The target is a gamma-glutamylcyclotransferase family protein from Verrucomicrobiales.

Target sequence: MRLFVYGTLKRGLCNHGWMAGQQFIAEARTAPEYRMVDCGGYPGMFAVKLGGVSILGEIWEVDEAGRQKLDILEDVEGGEYALEPVQLMDDNDAAATDGVMEPVYTYIYKWTVVRMPDAGTDWRT

Starting minibinder sequence: MGIFEPLEDEKVILEKVKFGDETYIQISFIEDNWYLYLNLKNAKKQAKKYGISEEEFKKIFDELMKLAEENGGEVELTAEEFLKIIKKAQ

A model of the two together, with the target as the first chain:
Amino acid sequence: MRLFVYGTLKRGLCNHGWMAGQQFIAEARTAPEYRMVDCGGYPGMFAVKLGGVSILGEIWEVDEAGRQKLDILEDVEGGEYALEPVQLMDDNDAAATDGVMEPVYTYIYKWTVVRMPDAGTDWRT
Amino acid sequence: MGIFEPLEDEKVILEKVKFGDETYIQISFIEDNWYLYLNLKNAKKQAKKYGISEEEFKKIFDELMKLAEENGGEVELTAEEFLKIIKKAQ
Repeated sequence: MRLFVYGTLKRGLCNHGWMAGQQFIAEARTAPEYRMVDCGGYPGMFAVKLGGVSILGEIWEVDEAGRQKLDILEDVEGGEYALEPVQLMDDNDAAATDGVMEPVYTYIYKWTVVRMPDAGTDWRT
Repeated sequence: MGIFEPLEDEKVILEKVKFGDETYIQISFIEDNWYLYLNLKNAKKQAKKYGISEEEFKKIFDELMKLAEENGGEVELTAEEFLKIIKKAQ
């Protein structure tokens, strides 16, 4: 599956080791329909109905075993994050040679973001 | 304003939020778990997406910002209180 990562899983960041054995595809950004908050040293991205921004991240090809490990890290069973389709910015006009877009998923933050600081567009820590 | 109406008895939180040089009003619909981020810099675009005039949008933004600022940057409203503000600006 294709996974968009925007937080601590990115190359050079503290949880990137969980991506071991997976394949980096490209840097990417979301459509301007999201916001990102600081959840206490890690980010949470979520869709908004109005006033979204484009979040910077990376696309990876992740196998089933890798996804299962990431679901544990992201506490999917506890409901903190959920794996959902993400809308990416279409800025690869010349790259649409086959005309088929593969679905890309991301870990959407599901807990309340009230009182969490805005984390901007590019998580670097 | 039918697209972004709170549920009956839903709590609505207004929060003044800064990002870079921009100031936003974050509107959080607690029962529905969804969010709006309004700002004046994009008033024309946001008003169009919201389905109201730019003038109506600016009135709503100013009233919500005033209320948040008067309450230390964050205030909780009932759905009824929120809807009164929206209707007053129209």

All structures and binding outcomes here are computed predictions, with no laboratory measurements behind them.

## Trial 1: Y24R

Would Y24R, in the binder's second strand, hurt how the starting design sticks to the target?

Result: Yes, it is predicted to hurt. Binder Tyr24 lies against target Arg35 and hydrogen-bonds to it, whereas the arginine variant has no reliable modelled placement. Repulsion between neighbouring positive charges is a likely cause. The starting design remains the reference, the best design so far and the one to which each swap is applied.

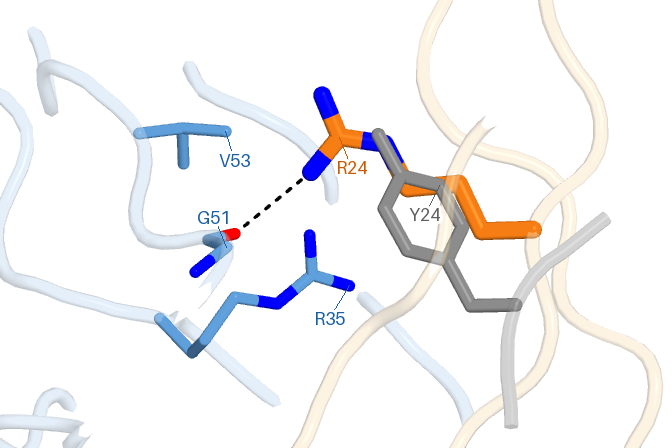
Y24R is shown with the old side chain in gray, the new one in orange, and target Arg35, Gly51 and Val53 in blue. Throughout, dashed lines are the polar contacts of just the one model drawn; a bond that most other predictions lack is treated as absent in the text.

## Trial 2: F4S

Is F4S, in a binder loop, affinity-enhancing, affinity-reducing or neutral?

Result: Affinity-reducing, by prediction. Binder Phe4 has no consistent contact with the target, yet the serine variant cannot be placed with confidence. The contacts do not explain this, though the ring may support the binder's own fold.

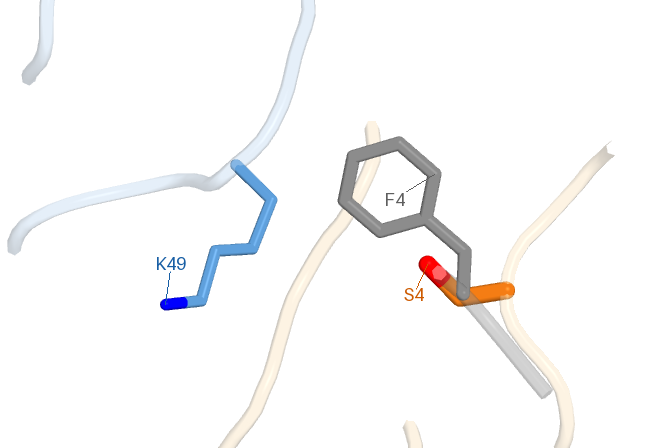
F4S is shown with target Lys49.

## Trial 3: L38V

If L38V were adopted in the binder's third strand, would it be worth keeping?

Result: No, predicted binding declines. Binder Leu38 rests against target Leu50, and with valine the bound arrangement becomes uncertain. Valine is also hydrophobic, but it may be too short to reach this loop residue.

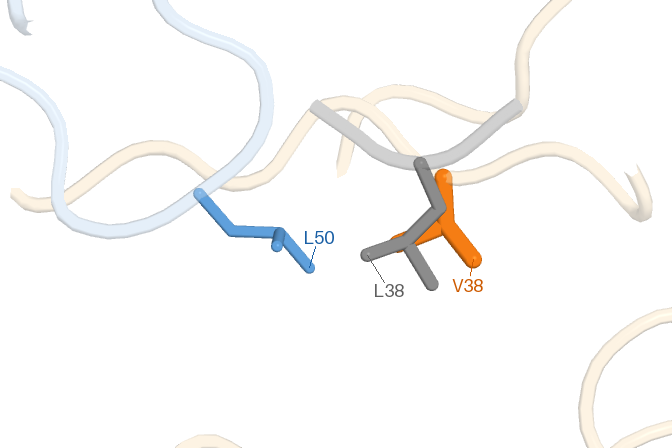
L38V is shown with target Leu50.

## Trial 4: F57Y

Does F57Y, in the binder's second helix, bring stronger binding than the reference has?

Result: No, modelled binding roughly matches the reference, which stays unchanged. Either ring only grazes target Leu50, so the added hydroxyl probably has little to act on. Binder Lys49 loses its contact with target Leu50 at no evident cost.

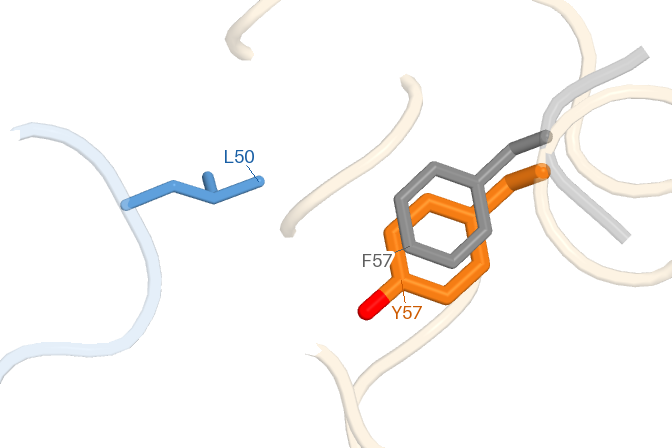
F57Y is shown with target Leu50.

## Trial 5: Q46M

Is it true that Q46M, in the binder's first helix, would leave binding unaffected?

Result: Yes, predicted binding is essentially unaffected, and the swap is not kept. Methionine leans on target Leu50 just as binder Gln46 does, while binder Lys49 loses touch with that leucine. An uncharged side chain of similar length seems to serve as well as the amide.

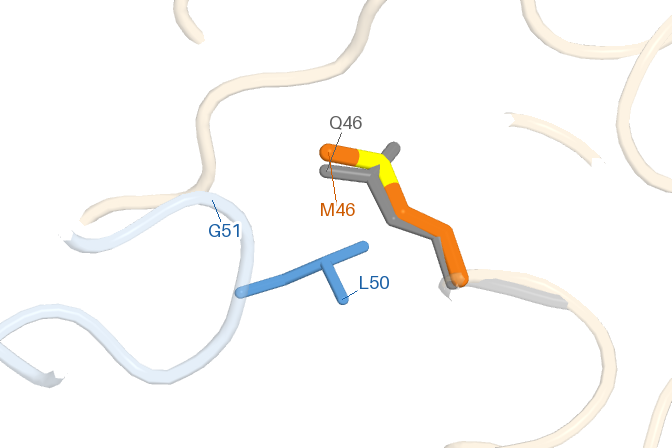
Q46M is shown with target Leu50 and Gly51.

## Trial 6: L38G

Would L38G, in the third strand, hurt the binder's hold on the target?

Result: Yes, it is expected to hurt. Glycine removes the side chain that binder Leu38 sets against target Leu50, and no dependable complex emerges. It may also loosen the strand. Together with the valine result, this suggests that the position needs leucine's reach.

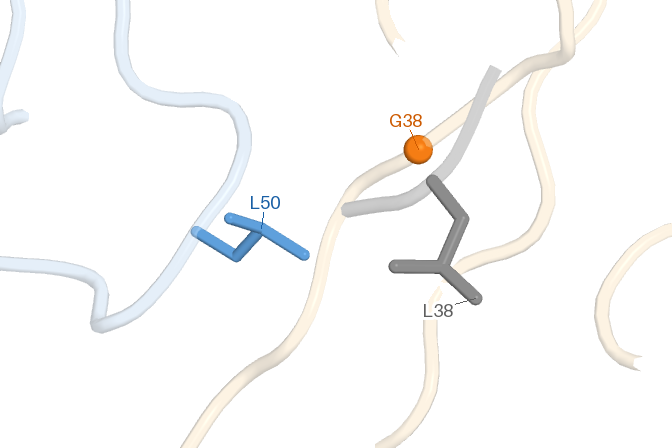
The L38G variant is overlaid on the reference's pose, with target Leu50 drawn.

## Trial 7: S28D

How should S28D, in the binder's second strand, be classed: affinity-enhancing, affinity-reducing or neutral?

Result: Affinity-reducing in the prediction. Binder Ser28 only brushes target Val114, and the aspartate variant has no clear position on the target. So slight a contact explains little, although a negative charge beside a hydrophobic side chain could be costly.

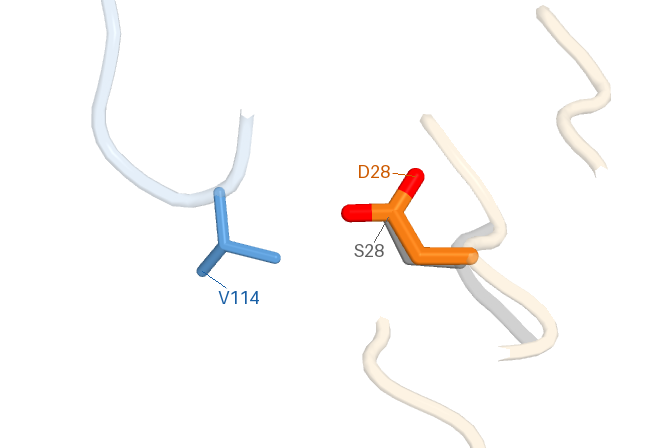
S28D is shown with target Val114.

## Trial 8: Y37F

Would Y37F, in the binder's third strand, be worth keeping for the sake of binding?

Result: Not especially; computed binding barely changes, and binder Tyr37 stays. Both rings sit against target Arg35, Phe46, Val48 and Gly51, and both residues make a backbone-to-backbone hydrogen bond with target Leu50. The hydroxyl therefore appears dispensable.

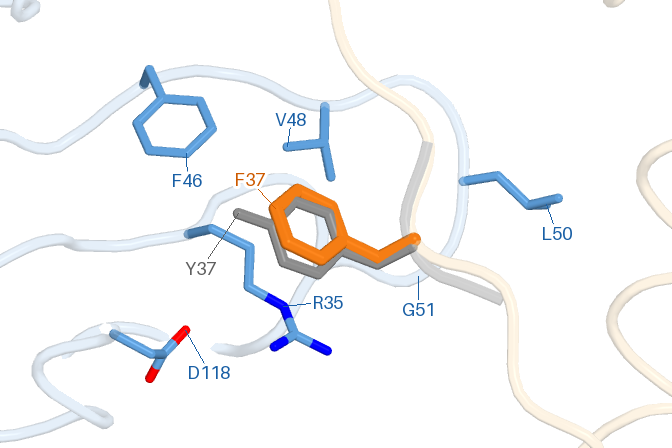
Y37F is shown with target Arg35, Phe46, Val48, Leu50, Gly51 and Asp118.

## Trial 9: Q46R

Does Q46R, in the binder's first helix, strengthen binding over the reference?

Result: No, predicted binding weakens. Binder Gln46 touches target Leu50, while the arginine variant yields no trustworthy arrangement. Since methionine is tolerated here, arginine's charge or greater length is the likely problem beside the nonpolar leucine.

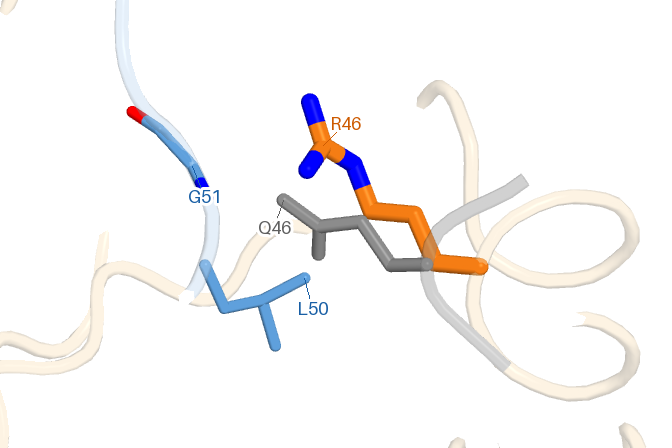
Q46R is shown with target Leu50 and Gly51.

## Trial 10: Q26R

Is it true that Q26R, in the binder's second strand, would leave binding unchanged?

Result: No, predicted binding rises greatly, and this variant becomes the reference. Binder Gln26 hardly reaches target Val113. Arg26 settles against that valine and hydrogen-bonds to the backbone of target Val113 and Met116.

Arginine's long side chain ends in a group rich in hydrogen-bond donors, a good match for backbone carbonyl oxygens exposed in a loop. The gain probably comes from turning a glancing contact into an anchor.

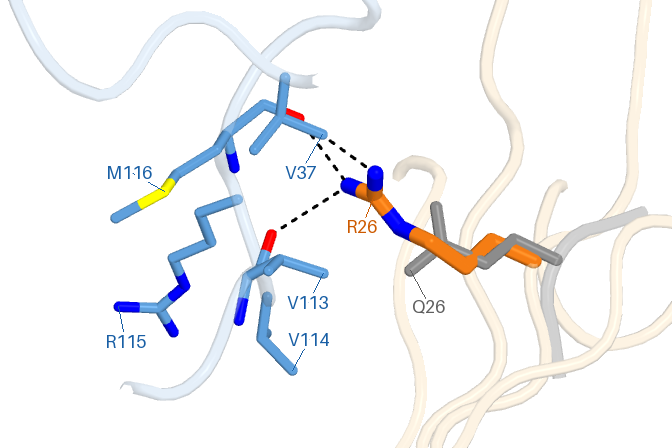
Q26R is shown with target Val37, Val113, Val114, Arg115 and Met116.

## Trial 11: Y37N

With binder Arg26 in place, would Y37N in the third strand hurt binding?

Result: Yes, it is predicted to hurt. Binder Asn37 retains the backbone hydrogen bond to target Leu50 and the contact with Gly51, but gives up the ring's contacts with target Arg35, Phe46 and Val48. Binder Tyr24 now touches and hydrogen-bonds to target Asp118, apparently without making up the loss. Given that phenylalanine is tolerated, the ring seems to be what matters.

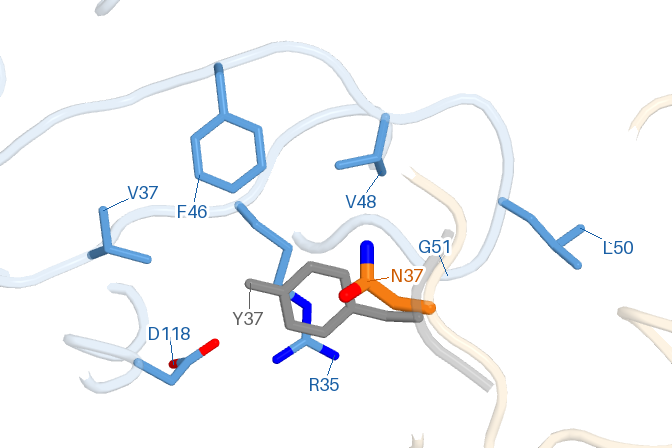
Y37N is shown with target residues including Arg35, Phe46, Val48, Leu50 and Gly51.

## Trial 12: L36F

Does L36F, in the binder's third strand, count as affinity-enhancing, affinity-reducing or neutral?

Result: Neutral, as modelled, so binder Leu36 stays. Phenylalanine covers target Lys49 and Leu50 as leucine does, suggesting room for a larger hydrophobic group. Binder Asn33 loses its hydrogen bond to the backbone of target Lys110 with little apparent effect.

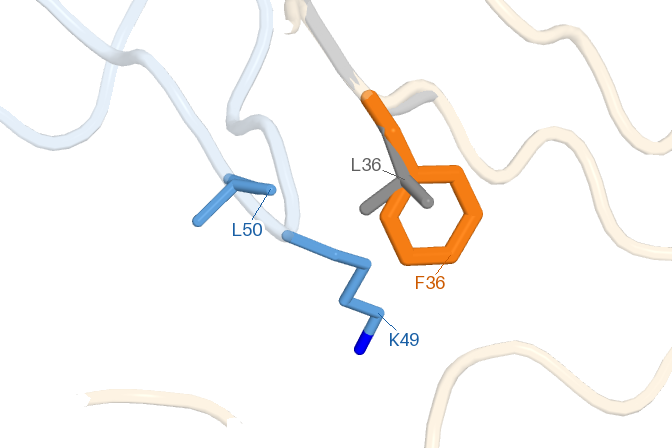
L36F is shown with target Lys49 and Leu50.

## Trial 13: L36E

If L36E were adopted at the same position, would it be worth keeping?

Result: No, predicted binding declines sharply. Binder Leu36 lies against target Lys49 and Leu50, and the glutamate variant finds no convincing fit. Although glutamate could in principle pair with the lysine, the site seems to prefer a nonpolar surface, which both leucine and phenylalanine supply.

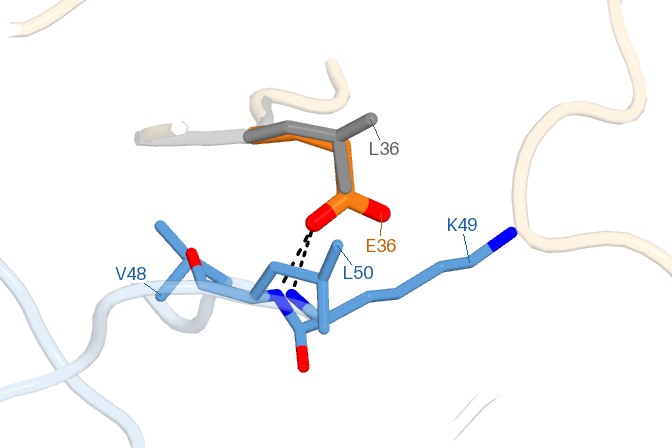
L36E is shown with target Val48, Lys49 and Leu50.

## Trial 14: Y24N

Does Y24N, in the binder's second strand, give stronger binding than the reference?

Result: Yes, stronger binding is predicted, and Y24N/Q26R becomes the reference. Binder Tyr24 presses on target Arg35 and hydrogen-bonds to it, whereas Asn24 scarcely meets it. Losing contacts does not explain a gain. One possibility is that a small, neutral residue gives target Arg35 more room, without the repulsion an arginine would bring.

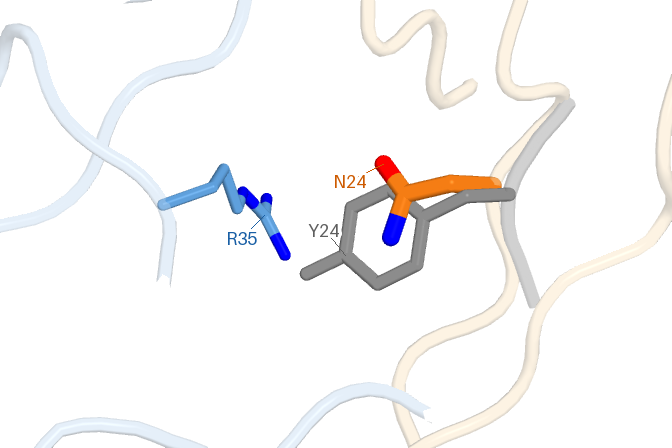
Y24N is shown with target Arg35.

## Trial 15: W34I

Is it true that W34I, in the binder's third strand, would make no difference to binding?

Result: No, binding is expected to drop steeply. Binder Trp34 lies against target Lys49, and with isoleucine the complex cannot be modelled reliably. A broad aromatic face suits lysine's long side chain, and the compact isoleucine probably cannot replace it.

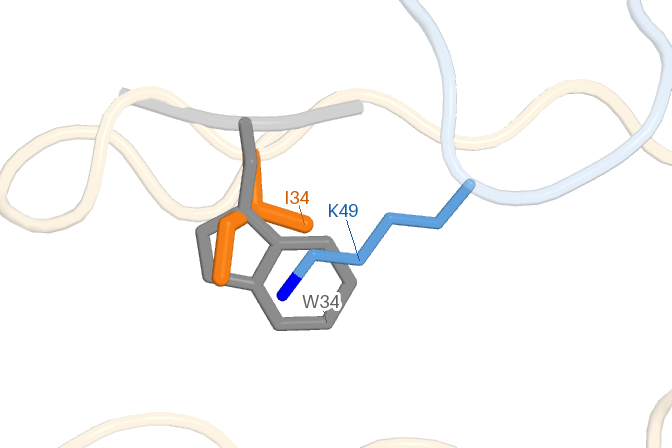
The W34I variant is overlaid on the reference's pose, with target Lys49 drawn.

## Trial 16: F19N

Would F19N, in the first strand, hurt how the binder sticks to the target?

Result: Yes, modelled binding suffers. In the reference, binder Phe19 spreads across target Asp118, Ala119 and Gly120. Asn19 touches only Asp118, to which it adds a hydrogen bond. That bond seems worth less than the ring's wider coverage of the loop.

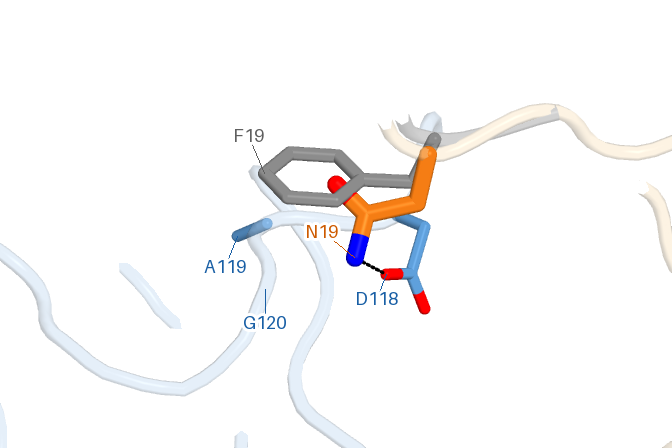
F19N is shown with target Asp118, Ala119 and Gly120.

## Trial 17: Y50L

Is Y50L, in the binder's first helix, best classed as affinity-enhancing, affinity-reducing or neutral?

Result: Strongly affinity-reducing, by prediction. Binder Tyr50 sits against target Leu50 in the reference, while the leucine variant's placement is uncertain. Hydrophobic character alone seems insufficient, and the ring may provide the reach or shape needed to enclose the target's leucine.

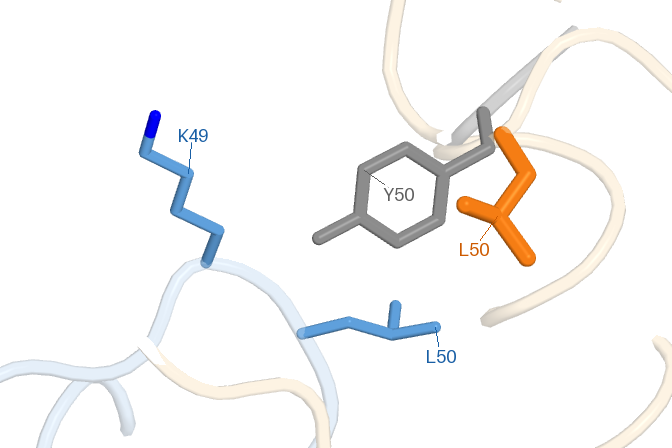
The Y50L variant is overlaid on the reference's pose, with target Lys49 and Leu50 drawn.

## Trial 18: R26F

If R26F were adopted in the binder's second strand, would it be worth keeping?

Result: No, predicted binding falls by a large margin. Binder Phe26 contacts target Phe46 and Val113 but cannot make Arg26's hydrogen bonds to the backbone of target Val113 and Met116. Binder Tyr35 gains contact with target Val48 but loses its hydrogen bond to the Val113 backbone, and binder Tyr37 parts from target Phe46 and Val48. The ring appears both to remove a polar anchor and to unsettle its neighbours.

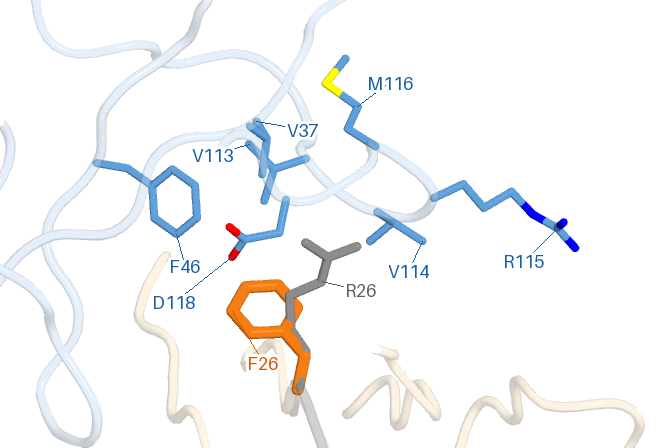
R26F is shown with target residues including Phe46, Val113 and Met116.

## The best design and what the target wants

The best design overall is Y24N/Q26R, which is predicted to bind far better than the start and has a confidently modelled interface.

Final sequence: MGIFEPLEDEKVILEKVKFGDETNIRISFIEDNWYLYLNLKNAKKQAKKYGISEEEFKKIFDELMKLAEENGGEVELTAEEFLKIIKKAQ

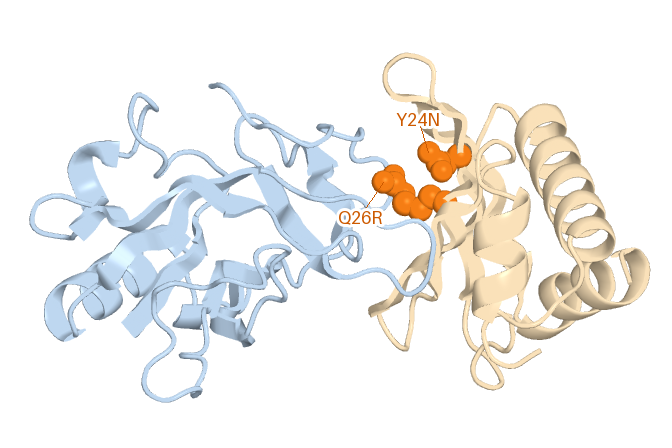
The final complex is shown with the target in pale blue, the binder in pale orange, and the side chains changed by Y24N/Q26R as orange spheres.

The predictions favor a binder whose third strand hydrogen-bonds, backbone to backbone, with target Lys49 and Leu50 through binder Tyr35 and Tyr37. Along that strand they favor tryptophan at 34, leucine or phenylalanine at 36, an aromatic ring at 37 and leucine at 38. The binder's first helix helps surround target Leu50, with tyrosine preferred at 50 and either glutamine or methionine accepted at 46.

For the target loop from Val113 to Gly120, the predictions favor arginine at binder position 26 to hydrogen-bond with the backbone, and phenylalanine at 19 to cover the far end. Near target Arg35, which forms a salt bridge with binder Glu22 in the final model, the small, neutral asparagine fares best of the residues tried at binder position 24.

Predicted binding suffers from arginine at binder position 24 or 46, aspartate at 28 and glutamate at 36, so these charges are best avoided. The same goes for shortening binder Leu38, trading Arg26 for phenylalanine, or removing the rings at 19, 34, 37 and 50. Even binder Phe4, which has no lasting contact with the target, appears worth keeping.